A helical minibinder against a DUF1905 domain

The starting design is a 68-residue helical minibinder that lays its second and third helices across the strands and loops of a DUF1905 domain-containing protein from Erythrobacteraceae.

Target sequence: MSFMSPSMRPNRNQALPETTERLDFSGSLRRWTGSSNGVWFFVDIAGEAADQIADYAFMRRLEFGRARGFGSVKVMARVGESRWSTSVFPNGDGQWMLPVKAAIRRAEAIADGDLVRGELALI

Starting binder: EIKKIIREILDIEKNGGSAEEYMNKALELVDELVKESGEISEEEFEDYAEEIANIIFDDEELLEKLAQ

Predicted complex (target, then binder):
């Protein structure tokens, strides 16, 4: 085991500052198709929640004077009892896509087409 | 082959491409990497796809290096 193992440092995702911007979301789980080797599932975030994410992303671009990447936003997601770190990605319709991996889908018993509700903390 | 896909991603960026185009290319890149590794689980695929998407959206400098 390397002396520089990541386990030797605090996990930044275990506790978020109280000043972290938070929002509620809901959206349908959908499968992203197009790969021959696997599948990828997303919740589409629209409406007021998507507007909040877009405003946050825009303000971050202004604050740093230059976009960090092309529009993803780092988040801590919470659905039911599950919490995980990921990113939300923009799409062409002013919506955002939240990846929901298999472990979370199994733990929360959510399937393709289900309405998913949760909370995002924007990092 | 990997570099070709990465150059295509950079071309999408030049042409004002959508997030959907980047995500499709993210999946294509993962597919190519998986060909070298053999069968992977659904969970492994999702992890690779997310990792690649984060690079595509967030790390232009790395993409440019890899395209050379």
């Amino acid at each position: 085991m390397s002396f520089m193992s990541p386990s030797m440092r605090p996990n930044r995702n275990q506790a978020l500052p109280e000043t972290t911007e938070r929002l509620d979301f809901s959206g349908s789980l959908r499968r992203w198709t197009g790969s021959s080797n696997g599948v990828w599932f997303f919740v589409d975030i629209a409406g007021e929640a998507a507007d909040q994410i877009a405003d946050y992303a825009f303000m971050r671009r202004l604050e740093f004077g230059r976009a960090r990447g092309f529009g993803s936003v780092k988040v801590m997601a919470r659905v039911g009892e599950s919490r995980w770190s990921t990113s939300v990605f923009p799409n062409g319709d002013g919506q955002w896509m939240l990846p929901v991996k298999a472990a979370i889908r199994r733990a929360e018993a959510i399937a393709d087409g289900d309405l998913v509700r949760g909370e995002l903390a924007l990092i | 082959e990997i570099k070709k896909i990465i150059r295509e991603i950079l071309d999408i960026e030049k042409n004002g491409g959508s997030a959907e185009e980047y995500m499709n290319k993210a999946l294509e890149l993962v597919d190519e990497l998986v060909k070298e590794s053999g069968e992977i689980s659904e969970e492994e695929f999702e992890d690779y796809a997310e990792e690649i998407a984060n690079i595509i959206f967030d790390d232009e400098e790395l993409l440019e290096k890899l395209a050379q």

The binder's M23, L27, A49, A53 and F57 cover an aromatic patch formed by the target's W32, W40, F70 and F89. At one end of helix 3, binder E42, E43 and E46 pair with target R105 and R106; at the other, binder N54 and D58 both reach target K74. All structures and binding changes here are computed, not measured in the lab. Each step mutates the best design so far, the incumbent.

Step 1, I6→A/E20→K/A49→M/N54→E, is predicted to impair binding. The binder adopts a different pose, with its M49 on target F89 instead of W40, and its E54 lacking the asparagine's hydrogen bonds to target K74 and S87. Binder K20 moves from target W32 to N91 and G92, while position 6 stays out of contact. No single mutation can be blamed.

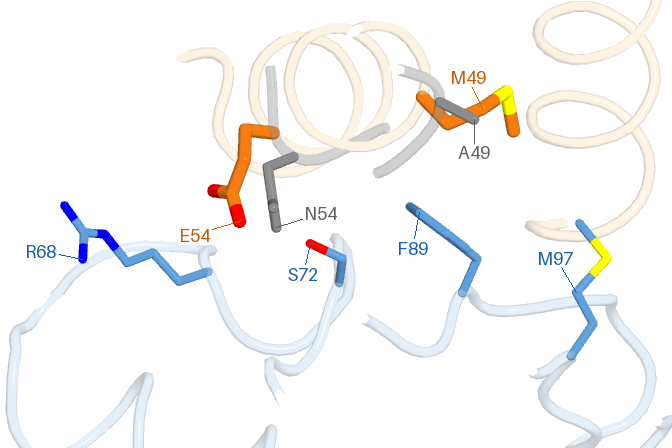
N54→E and A49→M near target R68, F89 and M97, with the old binder laid onto the new pose, old side chains gray, new ones orange and target residues blue. Here and below, any dashes link polar atoms that lie close in one sampled model; some don't hold up in repeat predictions, and the text doesn't count them.

With E20→K alone in step 2, affinity will probably increase. This helix 2 residue gives up packing on target W32 and only grazes N91 and G92, while binder E13 gains contacts with target R68 and the G69 backbone. The benefit may be indirect, or the lysine may suit the nearby acidic target D93. This becomes the incumbent.

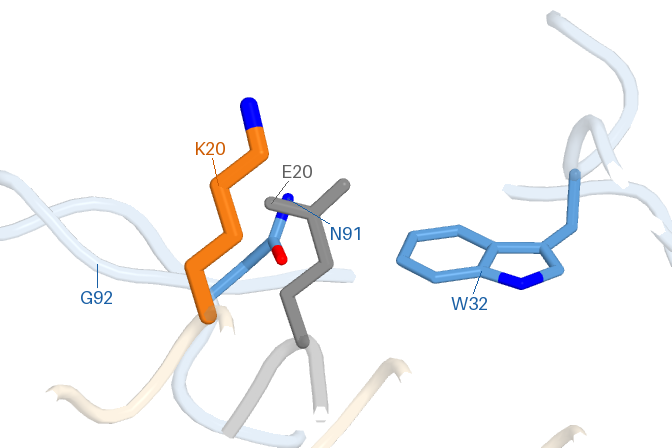
E20→K with target W32, N91 and G92.

With A19→D in step 3, the binder appears to match the incumbent in the model. Near the start of helix 2, the aspartate keeps target P90 and trades F70 for N91. Gains and losses elsewhere seem to cancel, and the mutation is set aside.

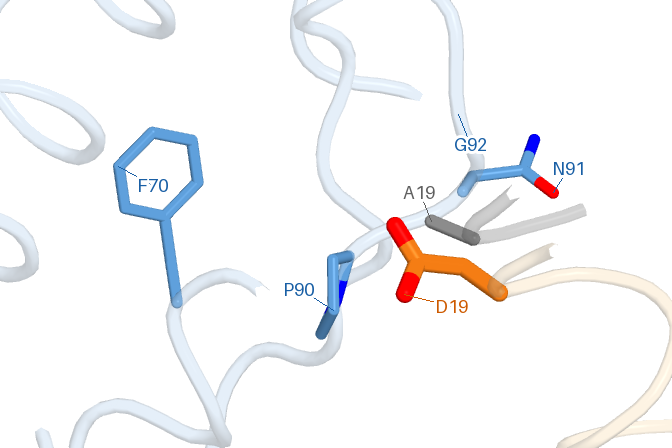
A19→D with target F70, P90, N91 and G92.

Step 4, E13→K/E43→D/A49→G/D58→N, weakens predicted binding. Binder K13 loses target R68 and G69, plausibly because lysine and arginine repel, and binder G49 has almost no hold on target W40. The binder's D43 keeps the salt bridge to target R106, and its N58 the hydrogen bonds to target S72, so the other two mutations are the likelier causes.

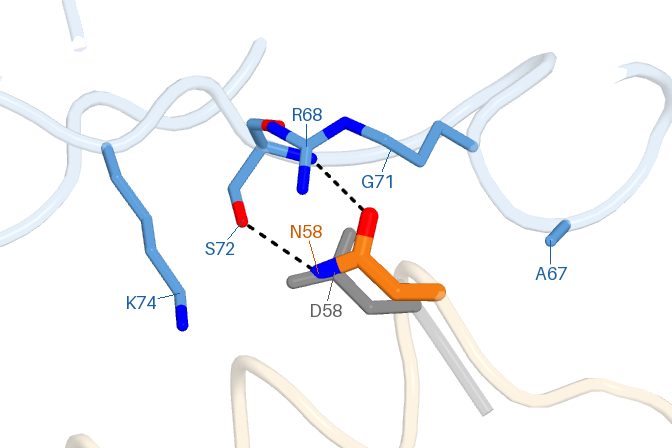
D58→N with target R68, S72 and K74.

After D58→A in step 5, affinity will probably fall. At the end of helix 3, the aspartate hydrogen-bonds to both the side chain and backbone of target S72. Alanine can do neither, which suggests that those bonds anchor this end of the helix.

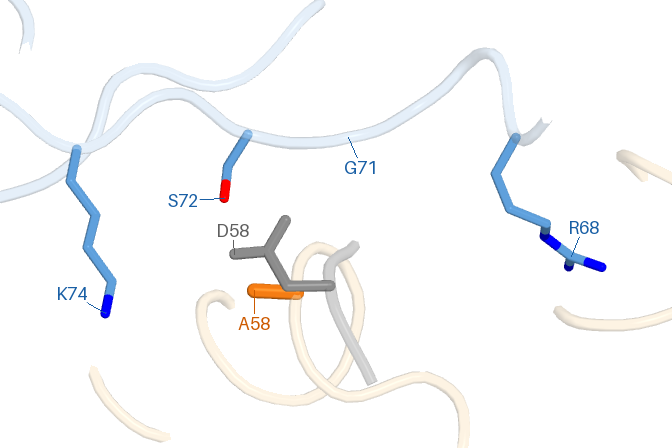
D58→A with target G71, S72 and K74.

With Y22→F in step 6, the binder is predicted to fall far short of the incumbent. The ring on helix 2 still packs on target F70, but without the hydroxyl its hydrogen bond to target R68 is gone. The pose shifts, and binder E13 also lets go of R68. That one hydroxyl seems to help hold this target loop against the binder.

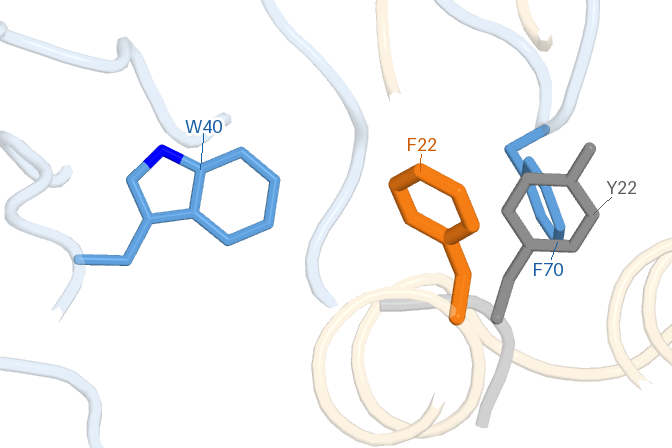
Y22→F with target W40 and F70, the old binder laid onto the new pose.

Step 7, F45→Y/E50→Y/D58→E, sharply impairs modelled binding. Binder Y50 swaps a hydrogen bond to target T86 for extensive contact with W40 and P99 through K101. The pose shifts, binder Y45 nearly leaves the target's N37 to W40 stretch, and binder E58 bridges to target K74 instead of bonding to S72. New contacts apparently do not make up for the displaced ones.

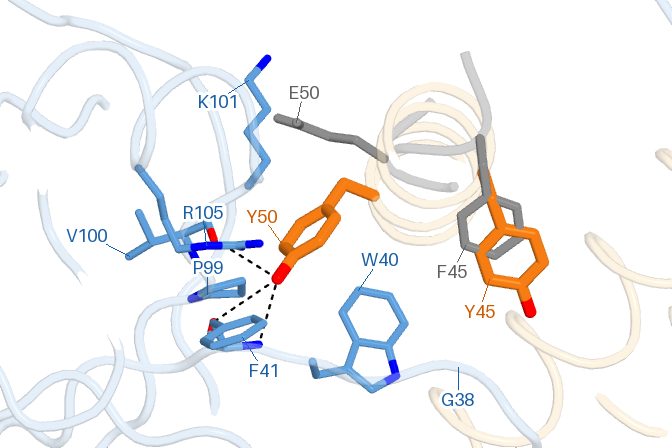
E50→Y and F45→Y with target G38, W40, P99 and K101, the old binder laid onto the new pose.

With G17→I/K20→N/E46→D in step 8, affinity will probably drop steeply. Binder positions 17, in a loop, and 20 are marginal contacts before and after. The visible loss is on helix 3, where D46 still bonds to the backbone of target A102 but no longer pairs with R105. Aspartate may be too short to do both, though the accompanying mutations could contribute.

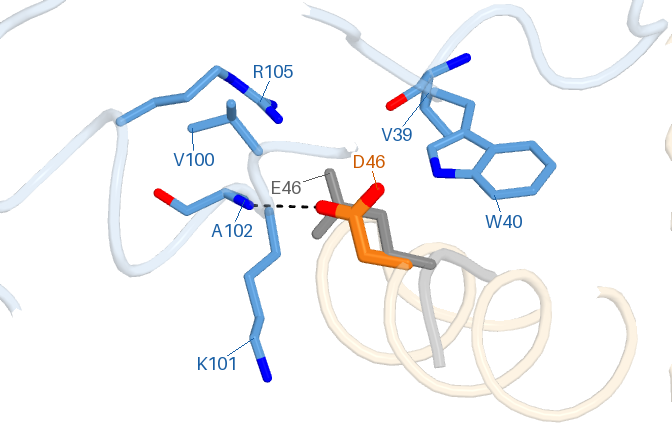
E46→D with target K101, A102 and R105.

With F45→W in step 9, the binder looks level with the incumbent in the prediction. The larger ring covers target G38, V39 and W40 much as phenylalanine does, and loses N37. Extra aromatic surface seems to buy nothing here, so F45 stays.

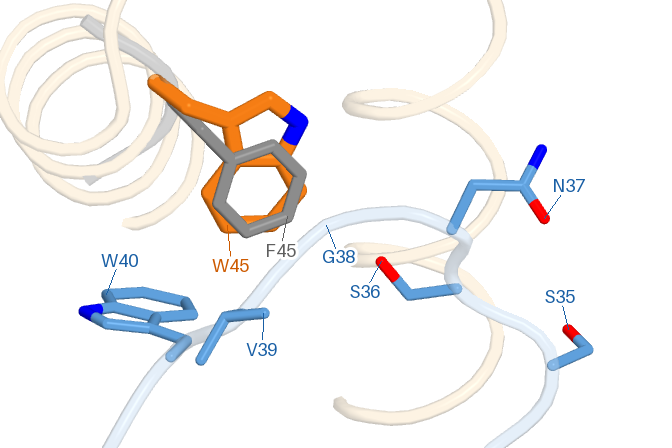
F45→W along target N37 to W40.

Step 10, A19→D/L33→A/A53→L, improves predicted binding. Binder L53 puts a larger hydrophobic side chain against target W40 and F89, which alanine already touches. Binder D19 retains target F70 and P90, position 33 makes no steady contact, and the binder's V30, D31 and K35 gain contacts with target W40 or S36. Since A19→D alone changes little, better filling by leucine is an attractive explanation, but it is not isolated. All three carry forward.

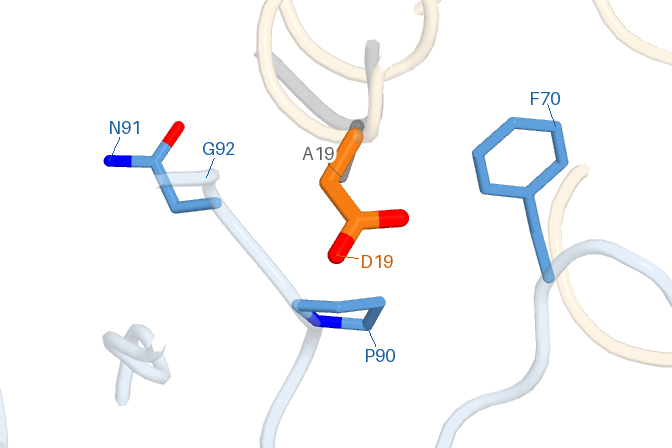
A19→D with target F70 and P90.

With Y22→F/K35→G/F57→P in step 11, affinity will probably plummet. The model cannot place this binder reliably, so there are no new contacts to read. The mutations repeat the costly hydroxyl deletion, remove a lysine touching target S35 and S36, and replace the ring lying on target F70, G71, F89 and P90. Proline may also disturb helix 3.

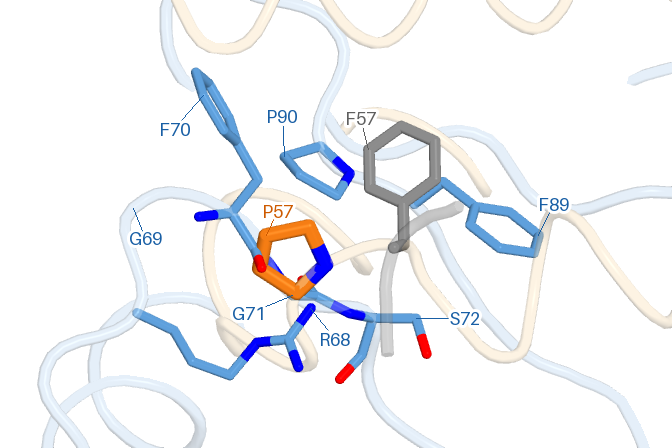
F57→P with target F70, F89 and P90, the variant laid onto the earlier design's pose.

With D31→S/F45→Q/D58→E in step 12, the binder is expected to trail the incumbent badly. Binder D31 on helix 2 makes side-chain and backbone hydrogen bonds with target S35 and S36, and serine keeps none. Binder Q45 only brushes target V39, binder E58 keeps target K74 but loses S72, and the pose shifts. Losing two polar anchors together is a plausible cause.

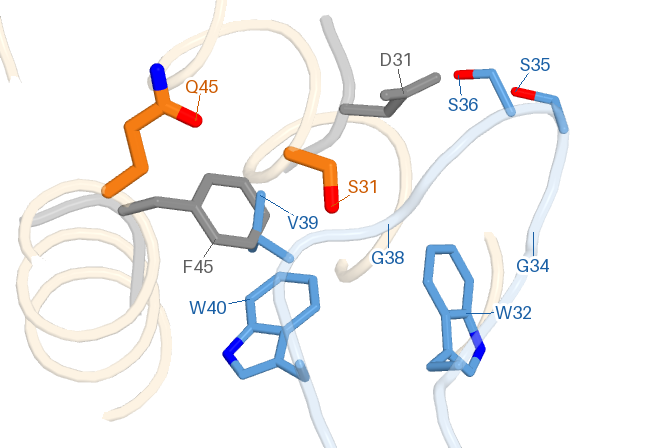
D31→S and F45→Q with target S35, S36, V39 and W40.

Step 13, E43→W/D58→E/D59→H, greatly weakens computed binding. Binder W43 trades a salt bridge with target R106 for packing on A102, and binder H59 loses a faint contact with target R68. Binder E58 again holds target K74 without S72, suggesting that glutamate preserves the charge but has the wrong reach.

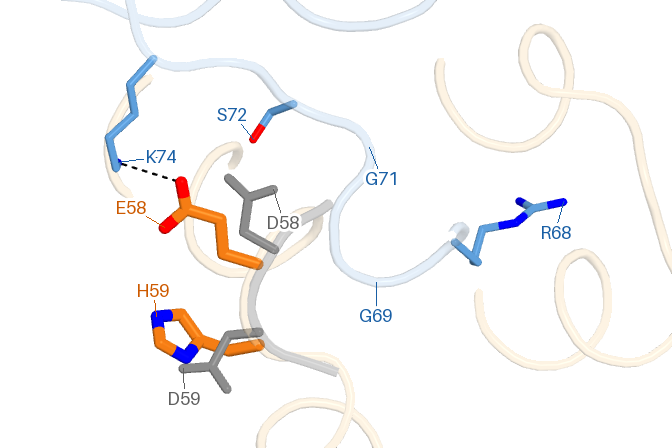
D58→E and D59→H with target R68, S72 and K74.

After E60→Q in step 14, affinity will probably stay put. On helix 4, glutamine packs on target R68, which the glutamate only skims. The charge seems dispensable in this setting, and the incumbent stands.

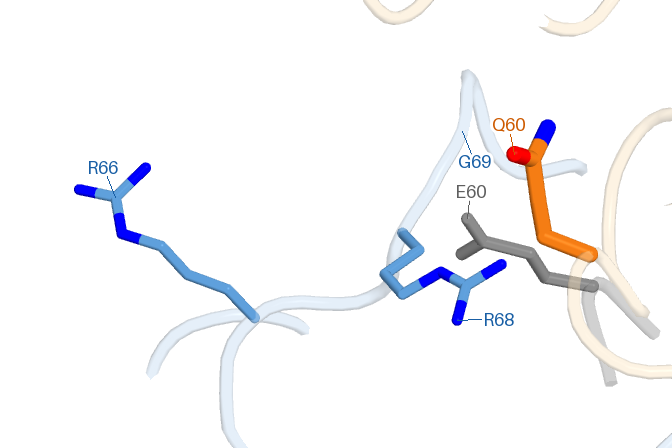
E60→Q with target R66, R68 and G69.

With L27→E/E50→G/D58→N in step 15, the binder is predicted to bind far less well than the incumbent. Binder E27 adds hydrogen bonds to target W32 and the G34 to S36 backbone, but the pose shifts and binder M23 leaves target F89. Binder G50 loses target T86, and binder N58 loses target K74 and the S72 backbone. A carboxylate in place of leucine may draw helix 2 out of register, though three mutations share the result.

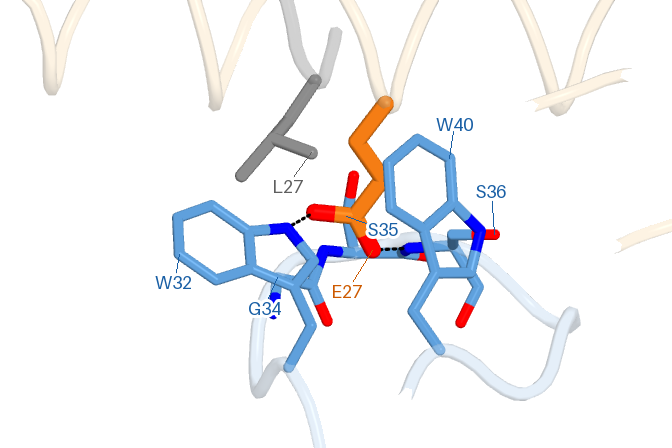
L27→E with target W32, G34, S35 and S36.

Step 16, N54→M, severely impairs predicted binding. On helix 3, the asparagine hydrogen-bonds to target K74 and S87 and packs on F89; methionine instead lies on T86 and S87. The pose shifts, and binder D19 comes off target F70 and P90. The lost bonds could matter, or the longer side chain may simply not fit.

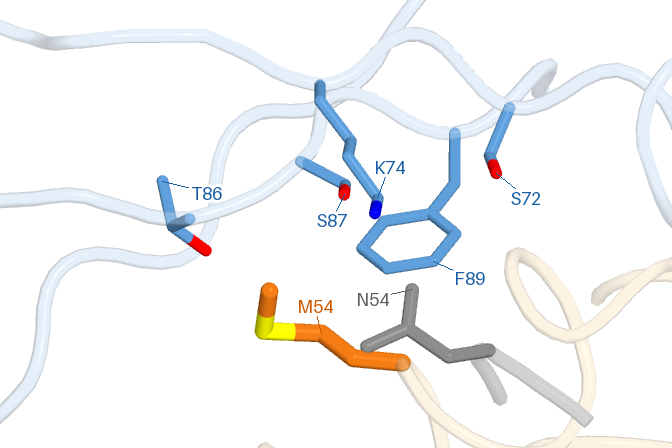
N54→M with target K74, T86, S87 and F89.

With E46→Q in step 17, affinity will probably decrease sharply. Glutamine is nearly the same shape, yet it loses both the salt bridge to target R105 and the hydrogen bond to the A102 backbone, leaving only glancing contacts. This single mutation points strongly to a need for negative charge.

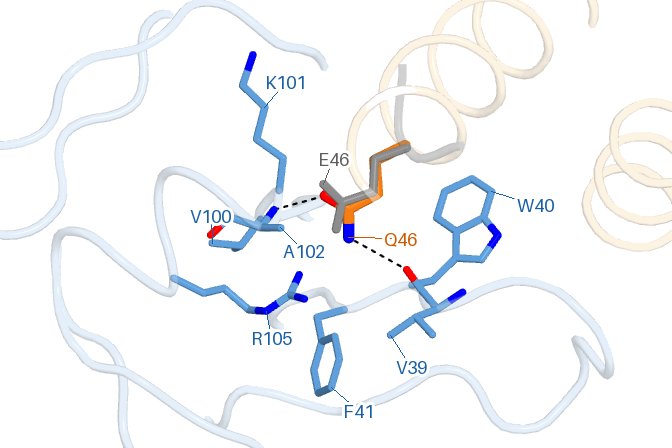
E46→Q with target K101, A102 and R105.

With V34→I/E43→D/F45→R/N54→V in step 18, the binder is predicted to outbind the incumbent. Binder I34 moves from target S36 onto W40, which binder E46 now also touches. Binder D43 keeps target R106, while binder R45 gives up nearly all the phenylalanine's packing. Binder V54 retains target F89 without the asparagine's hydrogen bonds, so methionine's trouble may have been its length. The credit cannot be divided, and all four carry forward.

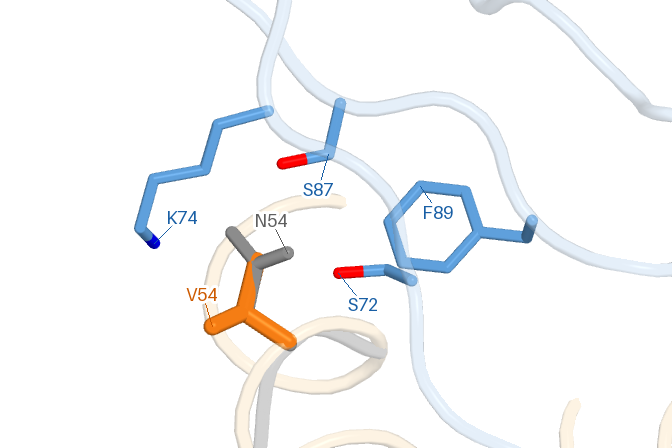
N54→V with target K74, S87 and F89.

Step 19, G17→L/R45→Q/E46→R, is predicted to damage binding heavily. No dependable pose emerges. Binder positions 17 and 45 are slight contacts in the incumbent, so suspicion falls on replacing the E46 carboxylate with a positive charge beside target K101 and R105.

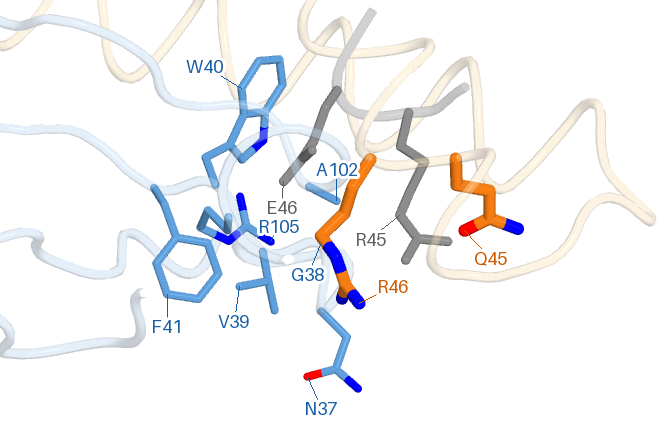
E46→R and R45→Q with target G38, A102 and R105.

The best design is the one from step 18, carrying A19→D/E20→K/L33→A/V34→I/E43→D/F45→R/A53→L/N54→V. Its modelled interface is confident, and it is predicted to bind far better than the start.

Final binder: EIKKIIREILDIEKNGGSDKEYMNKALELVDEAIKESGEISEDEREDYAEEILVIIFDDEELLEKLAQ

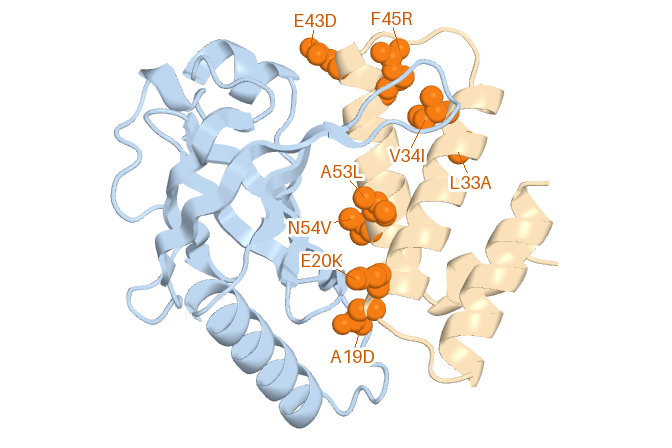
The final complex, with the target pale blue, the binder pale orange and the side chains that differ from the start as orange spheres.

The predictions favor a hydrophobic center bordered by closely placed polar groups. Binder M23, L27, V30, I34, A49, L53, V54 and F57 cover the target's W32, W40, F70 and F89. Modestly larger aliphatic residues at binder positions 34 and 53 accompany gains, as does compact valine at 54, whereas position 45 need not be aromatic.

Around that center, single mutations give the firmest guidance: the binder wants glutamate at 46 for target R105 and A102, tyrosine at 22 for target R68, aspartate at 58 for target S72, and lysine rather than glutamate at 20, where it eventually pairs with target D93. Combined mutations also suggest keeping binder D31 for target S35 and S36, and acids at binder 13 and 43 for target R68 and R106. The predictions disfavor neutralizing the binder's charge at 46, removing its hydroxyl at 22 and placing a long side chain at 54, and every replacement tried for its D58 comes with weaker predicted binding.